Recognition of the MgtE intracellular domain by a nanobody

A protein surface that mixes exposed proline and phenylalanine rings with charged side chains poses two problems at once. A partner has to cover the nonpolar rings closely, and it has to accommodate the polar groups around them, which give up water as the surfaces meet. The target here, a magnesium transporter MgtE intracellular domain-containing protein from the Terrabacteria group, presents such a surface across several helices and loops.

Target sequence: MKYTDLLPFLDREELNKVVQEVMNGELKNVKLDALFPFLDRTTLNELVQHFIEKKDAKMLQRMLPFISRKSVELIYQSAEKGEIPNFEVEQCIPFLGSDQIKQIFRDLIQKESSETESDEDDQEDEEENE

Starting nanobody: EVQLVESGGGVVQPGGSLRLSCAASGFTVRYYVLYWYRQAAGIERELIASIWGLGYTAYVDSVKGRFTISRDNSENTMYLQMNSLRAEDTGLYYCAAEIRDDDGDRHDYWGQGTLVTVSS

Structure prediction before any mutation:
């Protein structure tokens, strides 16, 4: 019997405490991804910060379905700044809100328009000049 | 709107098999904790199986080795394969899901149940 077999039957507060012990270095080799669905949002928020600091791209990717949209946005912004090596920002897209996706879209169009003009010595943009 | 719809219940003899289905809409099954519960007459509803994450599963001892929970992400459906059925498995079987809102808070959703009767 593996301890992950017990997770749905355990008190959720106990699981939050286990995560605190892992972050403190008091427990090692815990399958944290198995715990994510059962953790409180406060614990998950702390864990997002923890893994951003550790630059753990794989674990952050696994957290995405279980965290708030604000936390997803934080991961996106941190990865865009290069603070999380090997994290592919596209992984965040399914978990962002429509307003956030719209803003990302507008930012990308603006960046490509400006880069095209700079590269061409202010020559024409691609197909969308308006 | 979140909906869970069970099907596949019926009457079966001891030692027989049934496969229950839980069709989900309004959310993607692959991301959340999914549950099967059962309720026998006069007894509290009990959790019997769960599936979550990258394929983690859990079972109550009374069904371990006989029941298998699974999900098909392309069909957005969860299943419970029940083998070696016993009279004590008779009851109303519910699927349930624990889904997070935009703020990260958990909410429970339930199907209406499908009846399984094991009788000789």
């Amino acid at each position: 019997m593996k301890y992950t077999d017990l997770l749905p039957f355990l008190d959720r507060e106990e699981l939050n405490k286990v995560v605190q012990e892992v972050m403190n270095g008091e427990l090692k080799n815990v399958k944290l991804d198995a715990l994510f669905p059962f953790l409180d949002r406060t614990t998950l928020n702390e864990l997002v910060q923890h893994f951003i600091e550790k630059k753990d791209a794989k674990m952050l990717q696994r957290m995405l379905p279980f965290i708030s949209r604000k936390s997803v946005e934080l991961i996106y912004q941190s990865a865009e700044k290069g603070e999380i090596p090997n994290f592919e920002v596209e992984q965040c897209i399914p978990f962002l809100g429509s307003d956030q996706i719209k803003q990302i879209f507008r930012d990308l169009i603006q960046k490509e328009s400006s880069e095209t003009e700079s590269d061409e010595d202010d020559q024409e943009d691609e197909e969308e000049n308006e | 709107e979140v909906q869970l719809v069970e099907s596949g219940g019926g009457v079966v003899q001891p030692g027989g098999s049934l496969r229950l289905s839980c069709a989900a809409s309004g959310f993607t099954v692959r991301y959340y904790v999914l549950y099967w519960y059962r309720q026998a007459a006069g007894i509290e509803r009990e959790l019997i199986a769960s599936i979550w994450g990258l394929g983690y599963t859990a079972y109550v001892d009374s069904v371990k080795g006989r029941f298998t929970i699974s999900r098909d992400n392309s069909e957005n459906t969860m299943y419970l394969q029940m083998n070696s059925l016993r009279a004590e498995d008779t009851g109303l079987y519910y699927c349930a899901a624990e889904i997070r809102d935009d703020d990260g808070d958990r909410h429970d959703y339930w199907g209406q149940g499908t009846l399984v009767t094991v009788s000789s």

Every structure and every binding outcome here comes from computation, not from experiment. Residues are numbered sequentially along each chain, without an antibody numbering scheme.

In the starting complex, the nanobody's first two binding loops, CDR1 and CDR2, lie over target residues that include Pro8, Pro37, Phe38 and Pro65. The third loop, CDR3, runs past target Arg12, Asp40, Arg41 and Arg69. All mutations are in the nanobody. Each mutant is made from the current lead, initially the starting design, and is compared with it.

1. Tyr56→His, Gly104→Gln and Asp105→Tyr together send computed binding sharply down. In the current lead, Tyr56 of CDR2 rests against target Thr4, Asp33 and Ala34 and hydrogen-bonds to that aspartate. In CDR3, Asp105 forms a salt bridge with target Arg41, which Gly104 only grazes. The mutant cannot be placed reliably on the target, so a smaller ring and a lost ion pair are only plausible causes.

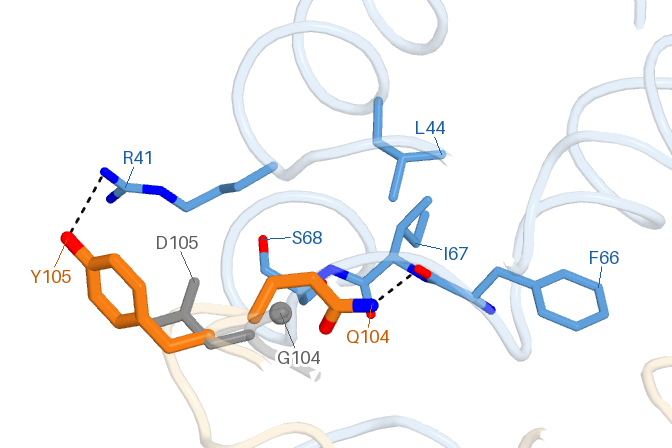
Gly104→Gln and Asp105→Tyr near target Arg41, Leu44 and Ser68, with old side chains in gray, new ones in orange and target residues in blue. Here and below, any dashes link polar atoms that lie close in one sampled model; a bond that most other predictions lack is treated as absent in the text.

2. The combination of Val33→Leu, Tyr56→Met and Asp102→Trp is predicted to impair binding severely. Val33 of CDR1 normally sits on target Pro37 and Phe38, while Asp102 of CDR3 holds target Arg69 through packing, a salt bridge and a hydrogen bond between backbones. Tryptophan cannot supply that charge, nor methionine the hydroxyl of Tyr56. No dependable arrangement emerges to show which change matters most.

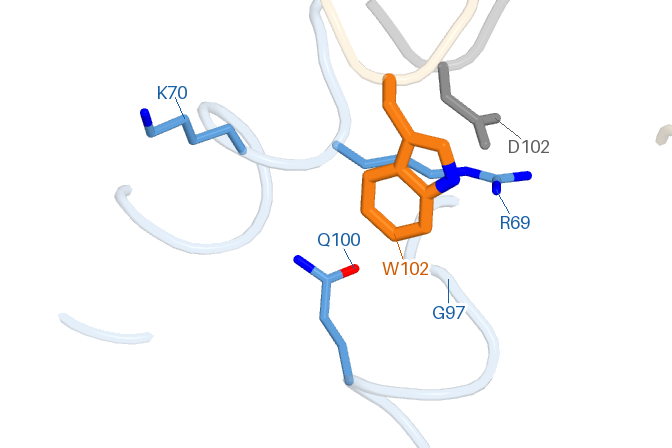
Asp102→Trp beside target Arg69 and Lys70.

3. With Glu98→Gln and Asp102→Gln, computed binding goes down. These CDR3 carboxylates pair with target Arg12 and Arg69, respectively. Glutamine retains the ability to hydrogen-bond but is neutral, which suggests that charge matters at one or both positions, although the new contacts are uncertain.

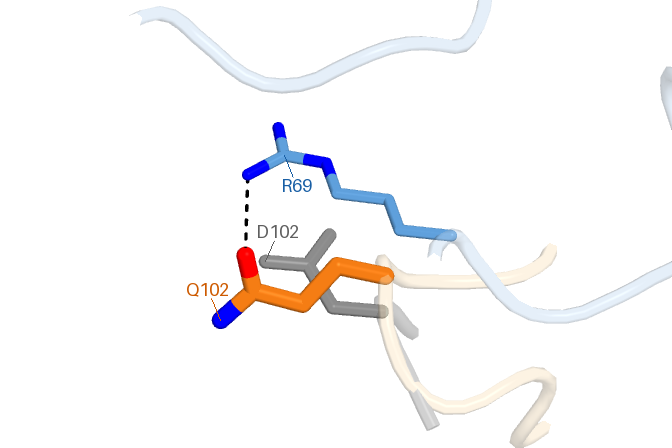
Asp102→Gln next to target Arg69.

4. Asp102→Arg with Arg106→Phe brings computed binding far down. The first mutation puts a positive charge where an acid faced target Arg69. The second removes a CDR3 side chain that pairs with target Asp40 and hydrogen-bonds to the backbone of target Phe38 and Leu39. Repulsion at position 102 is a reasonable suspect, but the complex is too poorly defined to confirm it.

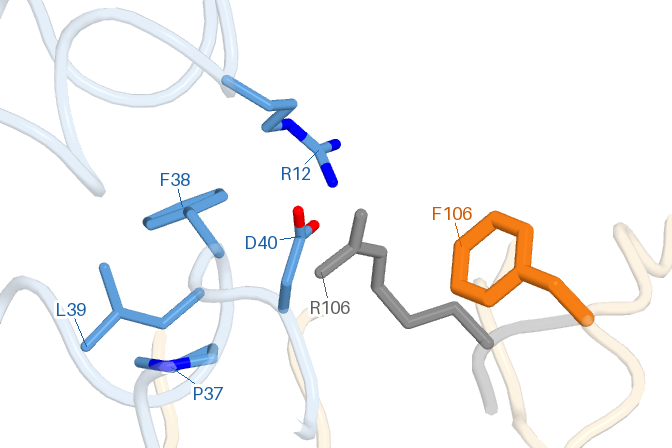
Arg106→Phe laid onto the current lead's pose, near target Arg12, Phe38, Leu39 and Asp40.

5. Tyr32→Val and Glu98→Arg are jointly predicted to impair binding. Tyr32 of CDR1 only brushes target Pro65, so it has little direct contact to lose. The charge reversal opposite target Arg12 seems the likelier cause, an inference from the old contacts because the mutant's position is unresolved.

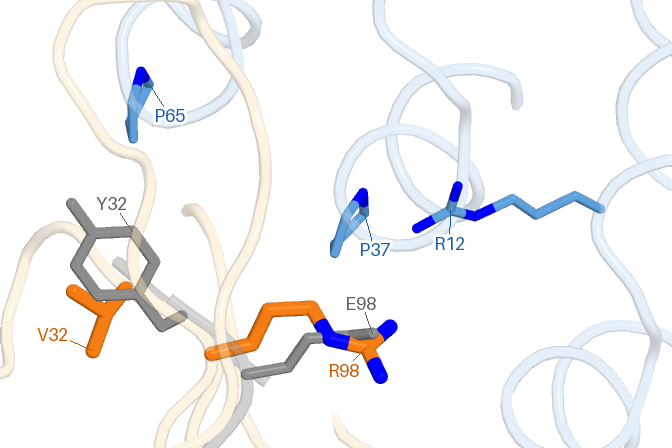
Glu98→Arg and Tyr32→Val with target Arg12, Pro37 and Pro65.

6. On introducing Tyr32→Met, Trp52→Asp and Glu98→Trp, computed binding falls steeply. Trp52 of CDR2 spreads its indole over target Leu7, Pro8, Pro37 and Phe38 and hydrogen-bonds to the backbone of target Ala34. A small, charged aspartate is ill suited to that nonpolar patch, and the acid facing target Arg12 disappears as well. Both changes could contribute, and no trustworthy geometry is obtained.

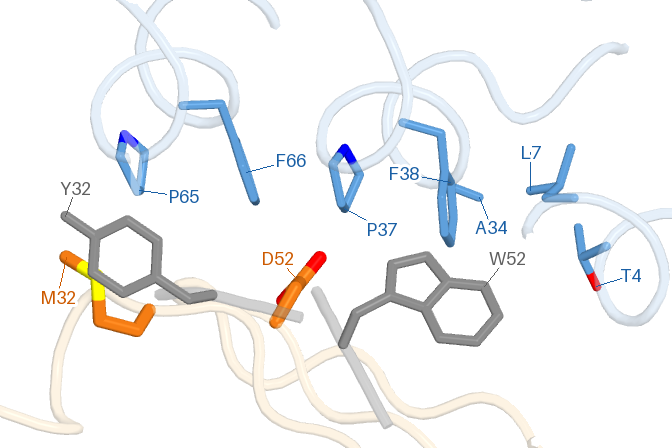
Trp52→Asp and Tyr32→Met among target Leu7, Ala34, Pro37, Phe38 and Pro65.

7. Tyr32→Ala with Arg106→Gln sends computed binding sharply up. Arg106, despite its salt bridge to target Asp40 and its hydrogen bonds to the target backbone, lay close to the like charge of target Arg12. Gln106 gives up those interactions and hydrogen-bonds to the backbone of target Pro37, while Ala32 makes no persistent contact. Relief of repulsion may outweigh the lost bridge, though neither mutation is tested alone. This mutant becomes the current lead, and both mutations carry forward.

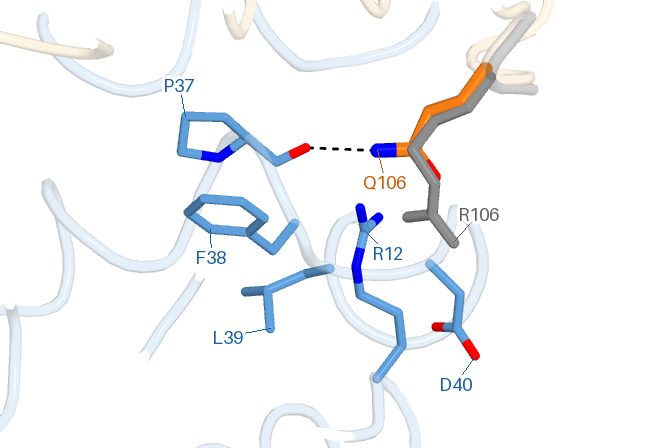
Arg106→Gln with target Arg12, Pro37, Phe38, Leu39 and Asp40.

8. Val33→Phe, Ser50→Leu and Trp52→Tyr are predicted to impair binding greatly. The original residues cover one patch, with Ser50 of CDR2 against target Pro8, Val33 against target Pro37 and Phe38, and Trp52 spanning both groups. Enlarging the small residues while shrinking the large one probably spoils the fit, although the new packing cannot be established.

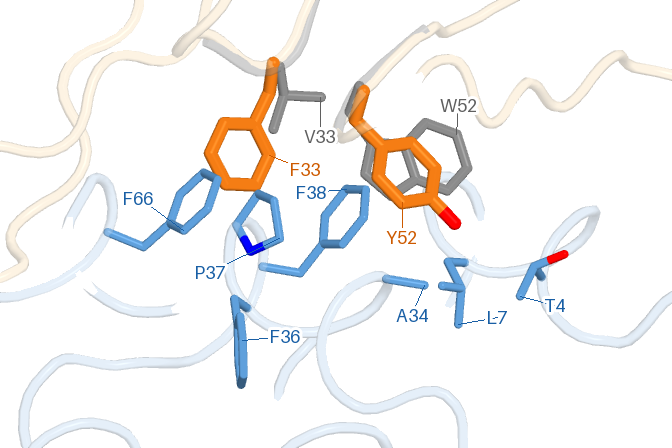
Trp52→Tyr and Val33→Phe superimposed on the current lead's pose, near target Leu7, Ala34, Pro37 and Phe38.

9. For Trp52→His, Gly104→Leu and Asp105→Trp, computed binding goes down by a wide margin. Histidine offers less nonpolar surface than tryptophan to target Pro8 and Phe38, and CDR3 gains bulk while losing the acid that pairs with target Arg41. Either could explain the result, since the mutant has no well-defined placement to distinguish them.

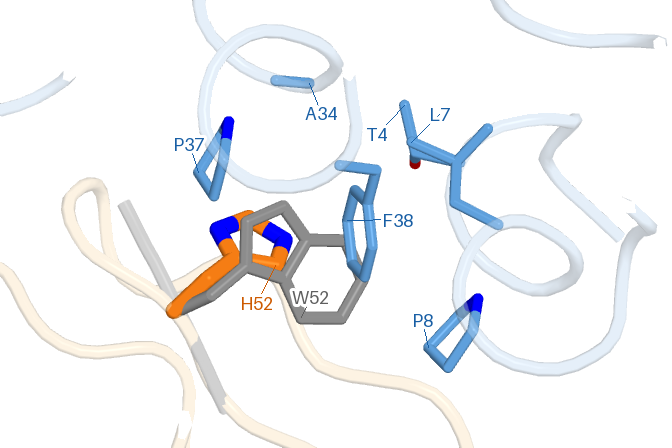
Trp52→His laid onto the current lead's pose, with target Leu7, Pro8, Pro37 and Phe38.

10. The set Thr57→Gln, Arg100→Met and Gly104→Leu is predicted to impair binding heavily. Thr57 of CDR2 and Gly104 make only glancing contacts. Arg100 of CDR3, however, lies against target Phe66 and hydrogen-bonds to the target backbone at Phe36, Pro37, Leu39 and Phe66. A methionine side chain cannot donate such bonds, which offers a likely explanation in the absence of a reliable model of the complex.

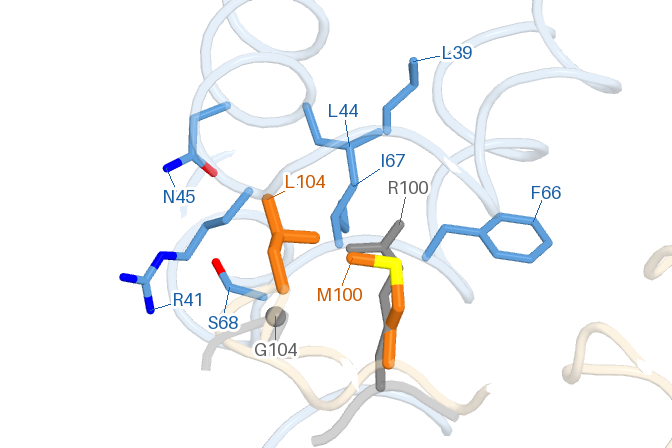
Arg100→Met and Gly104→Leu overlaid on the current lead's pose, near target Leu39, Arg41, Phe66 and Ser68.

11. After Ala58→Lys and Glu98→Asp, computed binding drops a long way. Ala58 of CDR2 fits against target Asp5 and Pro8, where lysine might find a countercharge but may lack room. Aspartate keeps the charge at position 98 yet has a shorter reach toward target Arg12. Both readings are tentative, as the new contacts are undetermined.

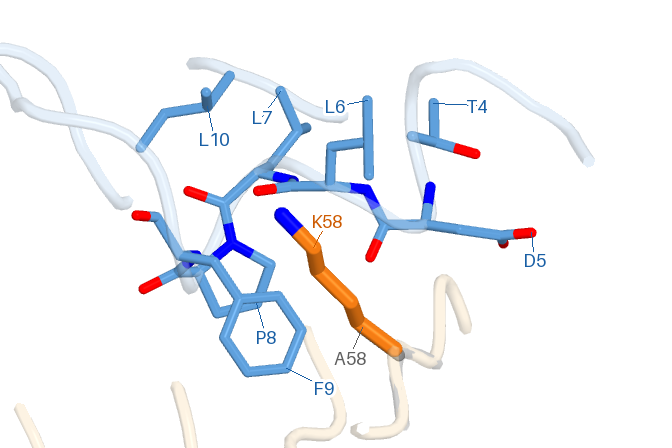
Ala58→Lys placed on the current lead's pose, beside target Thr4, Asp5, Pro8 and Phe9.

12. Ala58→Ser paired with Glu98→His is predicted to impair binding strongly. Serine adds only a hydroxyl near target Asp5 and Pro8, whereas histidine removes the negative charge facing target Arg12. This mutant also lacks a credible bound arrangement. Its result is consistent with a need for glutamate at position 98, without excluding a cost from the serine.

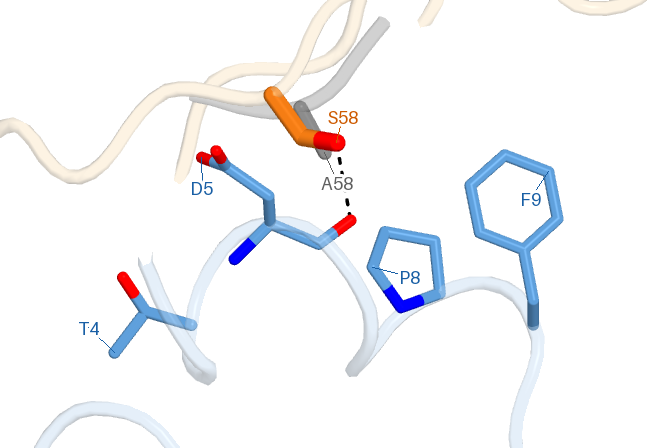
Ala58→Ser with target Thr4, Asp5, Pro8 and Phe9.

13. Tyr31→Val, Trp52→Phe and Arg100→Phe take computed binding far down. Tyr31 of CDR1 lies against target Pro65 and Phe95, which valine may not reach. Phenylalanine has no side-chain donor to replace the hydrogen bonds that Trp52 and Arg100 make to the target backbone. The mutant's orientation is uncertain, and the loss cannot be apportioned.

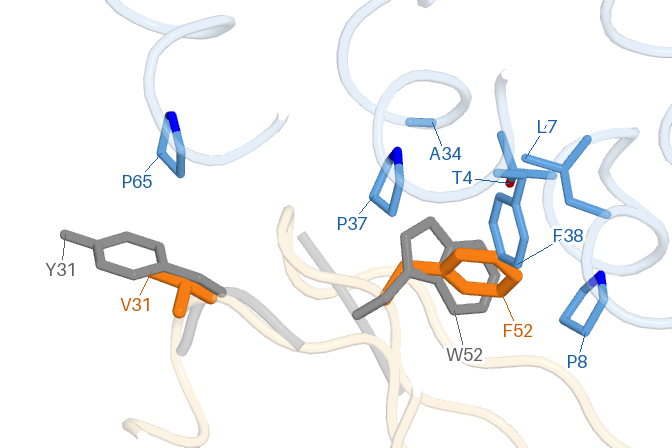
Trp52→Phe and Tyr31→Val superimposed on the current lead's pose, with target Pro8, Ala34, Phe38 and Pro65.

14. With Ser50→Phe and Asp102→Gly, computed binding goes down sharply. Phe50 keeps the contact with target Pro8 and extends to target Phe9. Gly102 preserves the backbone hydrogen bond to target Arg69 but loses the packing and salt bridge. Elsewhere, nanobody Tyr35 and Glu98 lose their bonds to target Arg12, and framework Leu47 leaves target Pro8. The added ring may displace its neighbours, compounding the loss of the acid.

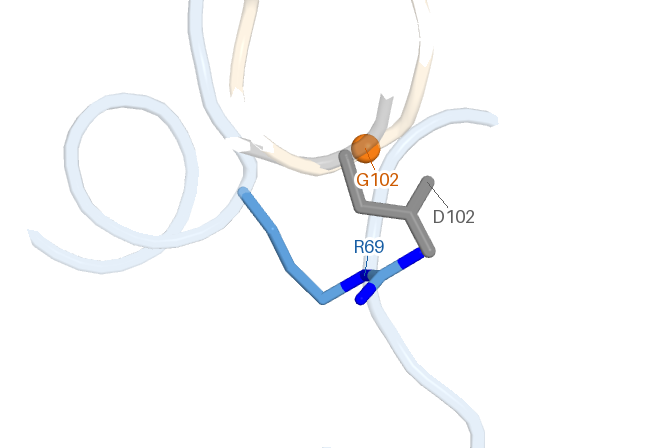
Asp102→Gly opposite target Arg69.

15. Leu54→Glu, Gln106→Pro and His107→Tyr together are predicted to improve binding. Leu54 of CDR2 only skimmed target Asp33, whereas Glu54 lies against target Arg62 and forms a salt bridge with it. Pro106 gives up the hydrogen bond to target Pro37, and position 107 has no lasting contact before or after. Hydrogen bonds from Tyr35 to target Arg12 and from Arg100 to target Phe36 and Phe66 also disappear. The new ion pair plausibly outweighs these losses, though a change in CDR3 shape may contribute. All three mutations pass into the current lead.

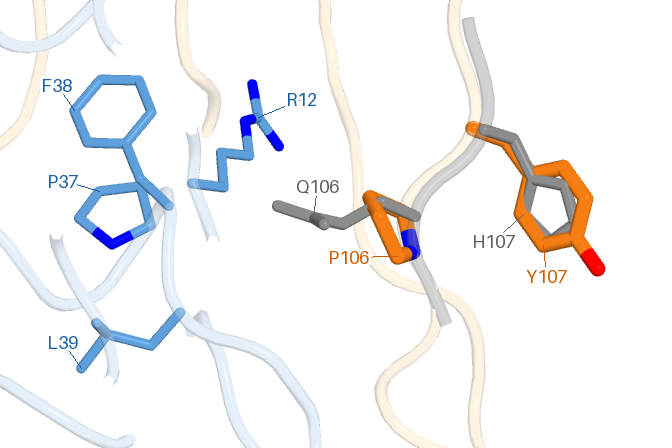
Gln106→Pro and His107→Tyr with target Arg12, Pro37, Phe38 and Leu39.

16. Asp102→Arg and Asp105→Gly drive computed binding steeply down. Arg102 retains packing and the backbone hydrogen bond with target Arg69 and also reaches target Phe95, while Gly105 scarcely meets target Arg41. Both positions lose their salt bridges, as does Glu54. Arg100 leaves target Phe66 and approaches the like charge of target Arg12. Nanobody Asp103 now pairs with target Arg69 and nanobody Val60 touches target Phe9, but these gains apparently cannot offset the poorer charge match.

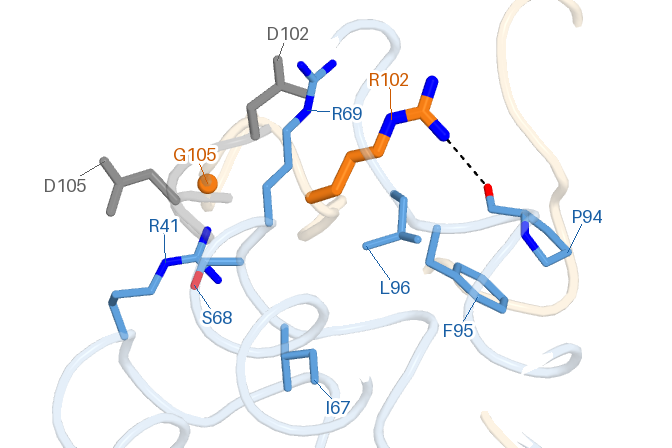
Asp102→Arg and Asp105→Gly near target Arg41, Arg69 and Phe95.

17. The pair Tyr31→Val and Arg100→Thr is predicted to impair binding severely. In the current lead, Tyr31 covers target Pro65 and Phe95, and Arg100 rests on target Phe66 while hydrogen-bonding to the backbone of target Pro37 and Leu39. Short, branched replacements probably cannot span these distances, although no secure placement is available to show it.

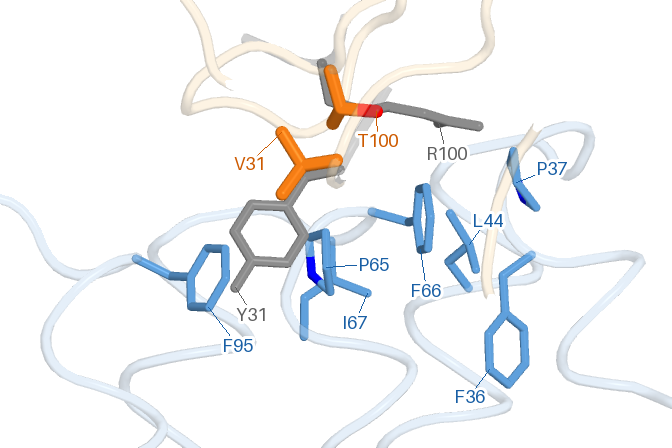
Arg100→Thr and Tyr31→Val with target Pro37, Pro65, Phe66 and Phe95.

The highest-ranked design of the series is mutant 15, whose computed binding is far above that of the start. It differs from the starting nanobody by Tyr32→Ala, Leu54→Glu, Arg106→Pro and His107→Tyr, and its interface is predicted with confidence.

Final nanobody: EVQLVESGGGVVQPGGSLRLSCAASGFTVRYAVLYWYRQAAGIERELIASIWGEGYTAYVDSVKGRFTISRDNSENTMYLQMNSLRAEDTGLYYCAAEIRDDDGDPYDYWGQGTLVTVSS

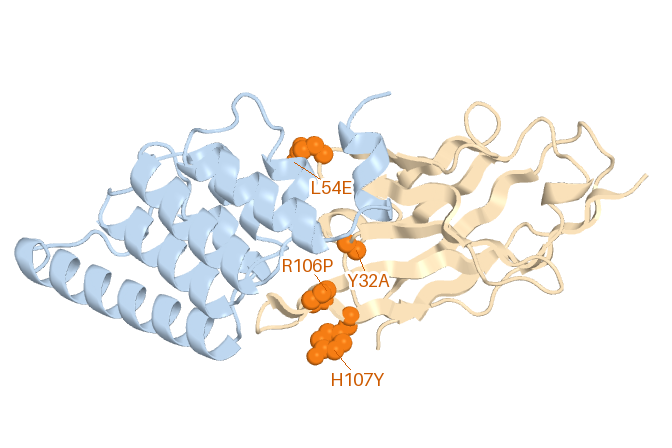
The whole final complex, with the target in pale blue, the nanobody in pale orange and side chains that differ from the start as orange spheres.

The predictions favor a closely fitted nonpolar centre bordered by acids. Because every mutant carries several mutations, the preference at any single position remains an inference. At the centre, Trp52 provides a broad ring and a hydrogen-bond donor, and compact Val33, Ser50 and Ala58 complete the cover over target Pro8, Pro37 and Phe38. Tyr31 adds an aromatic face against target Pro65 and Phe95, and Tyr56 adds a ring and a hydroxyl at target Asp33.

Around this centre, the favored design sets Glu54 against target Arg62, Glu98 against target Arg12, Asp102 against target Arg69 and Asp105 against target Arg41. Position 100 instead suits arginine, whose long side chain can hydrogen-bond to the target backbone. Position 106, near target Arg12, is uncharged in both mutants predicted to improve binding, and position 32 can be small. The changes to avoid, on these predictions, are neutralizing or reversing the acids, shrinking Tyr31 or Trp52, removing the donors of Tyr56 or Arg100, and crowding the small central positions.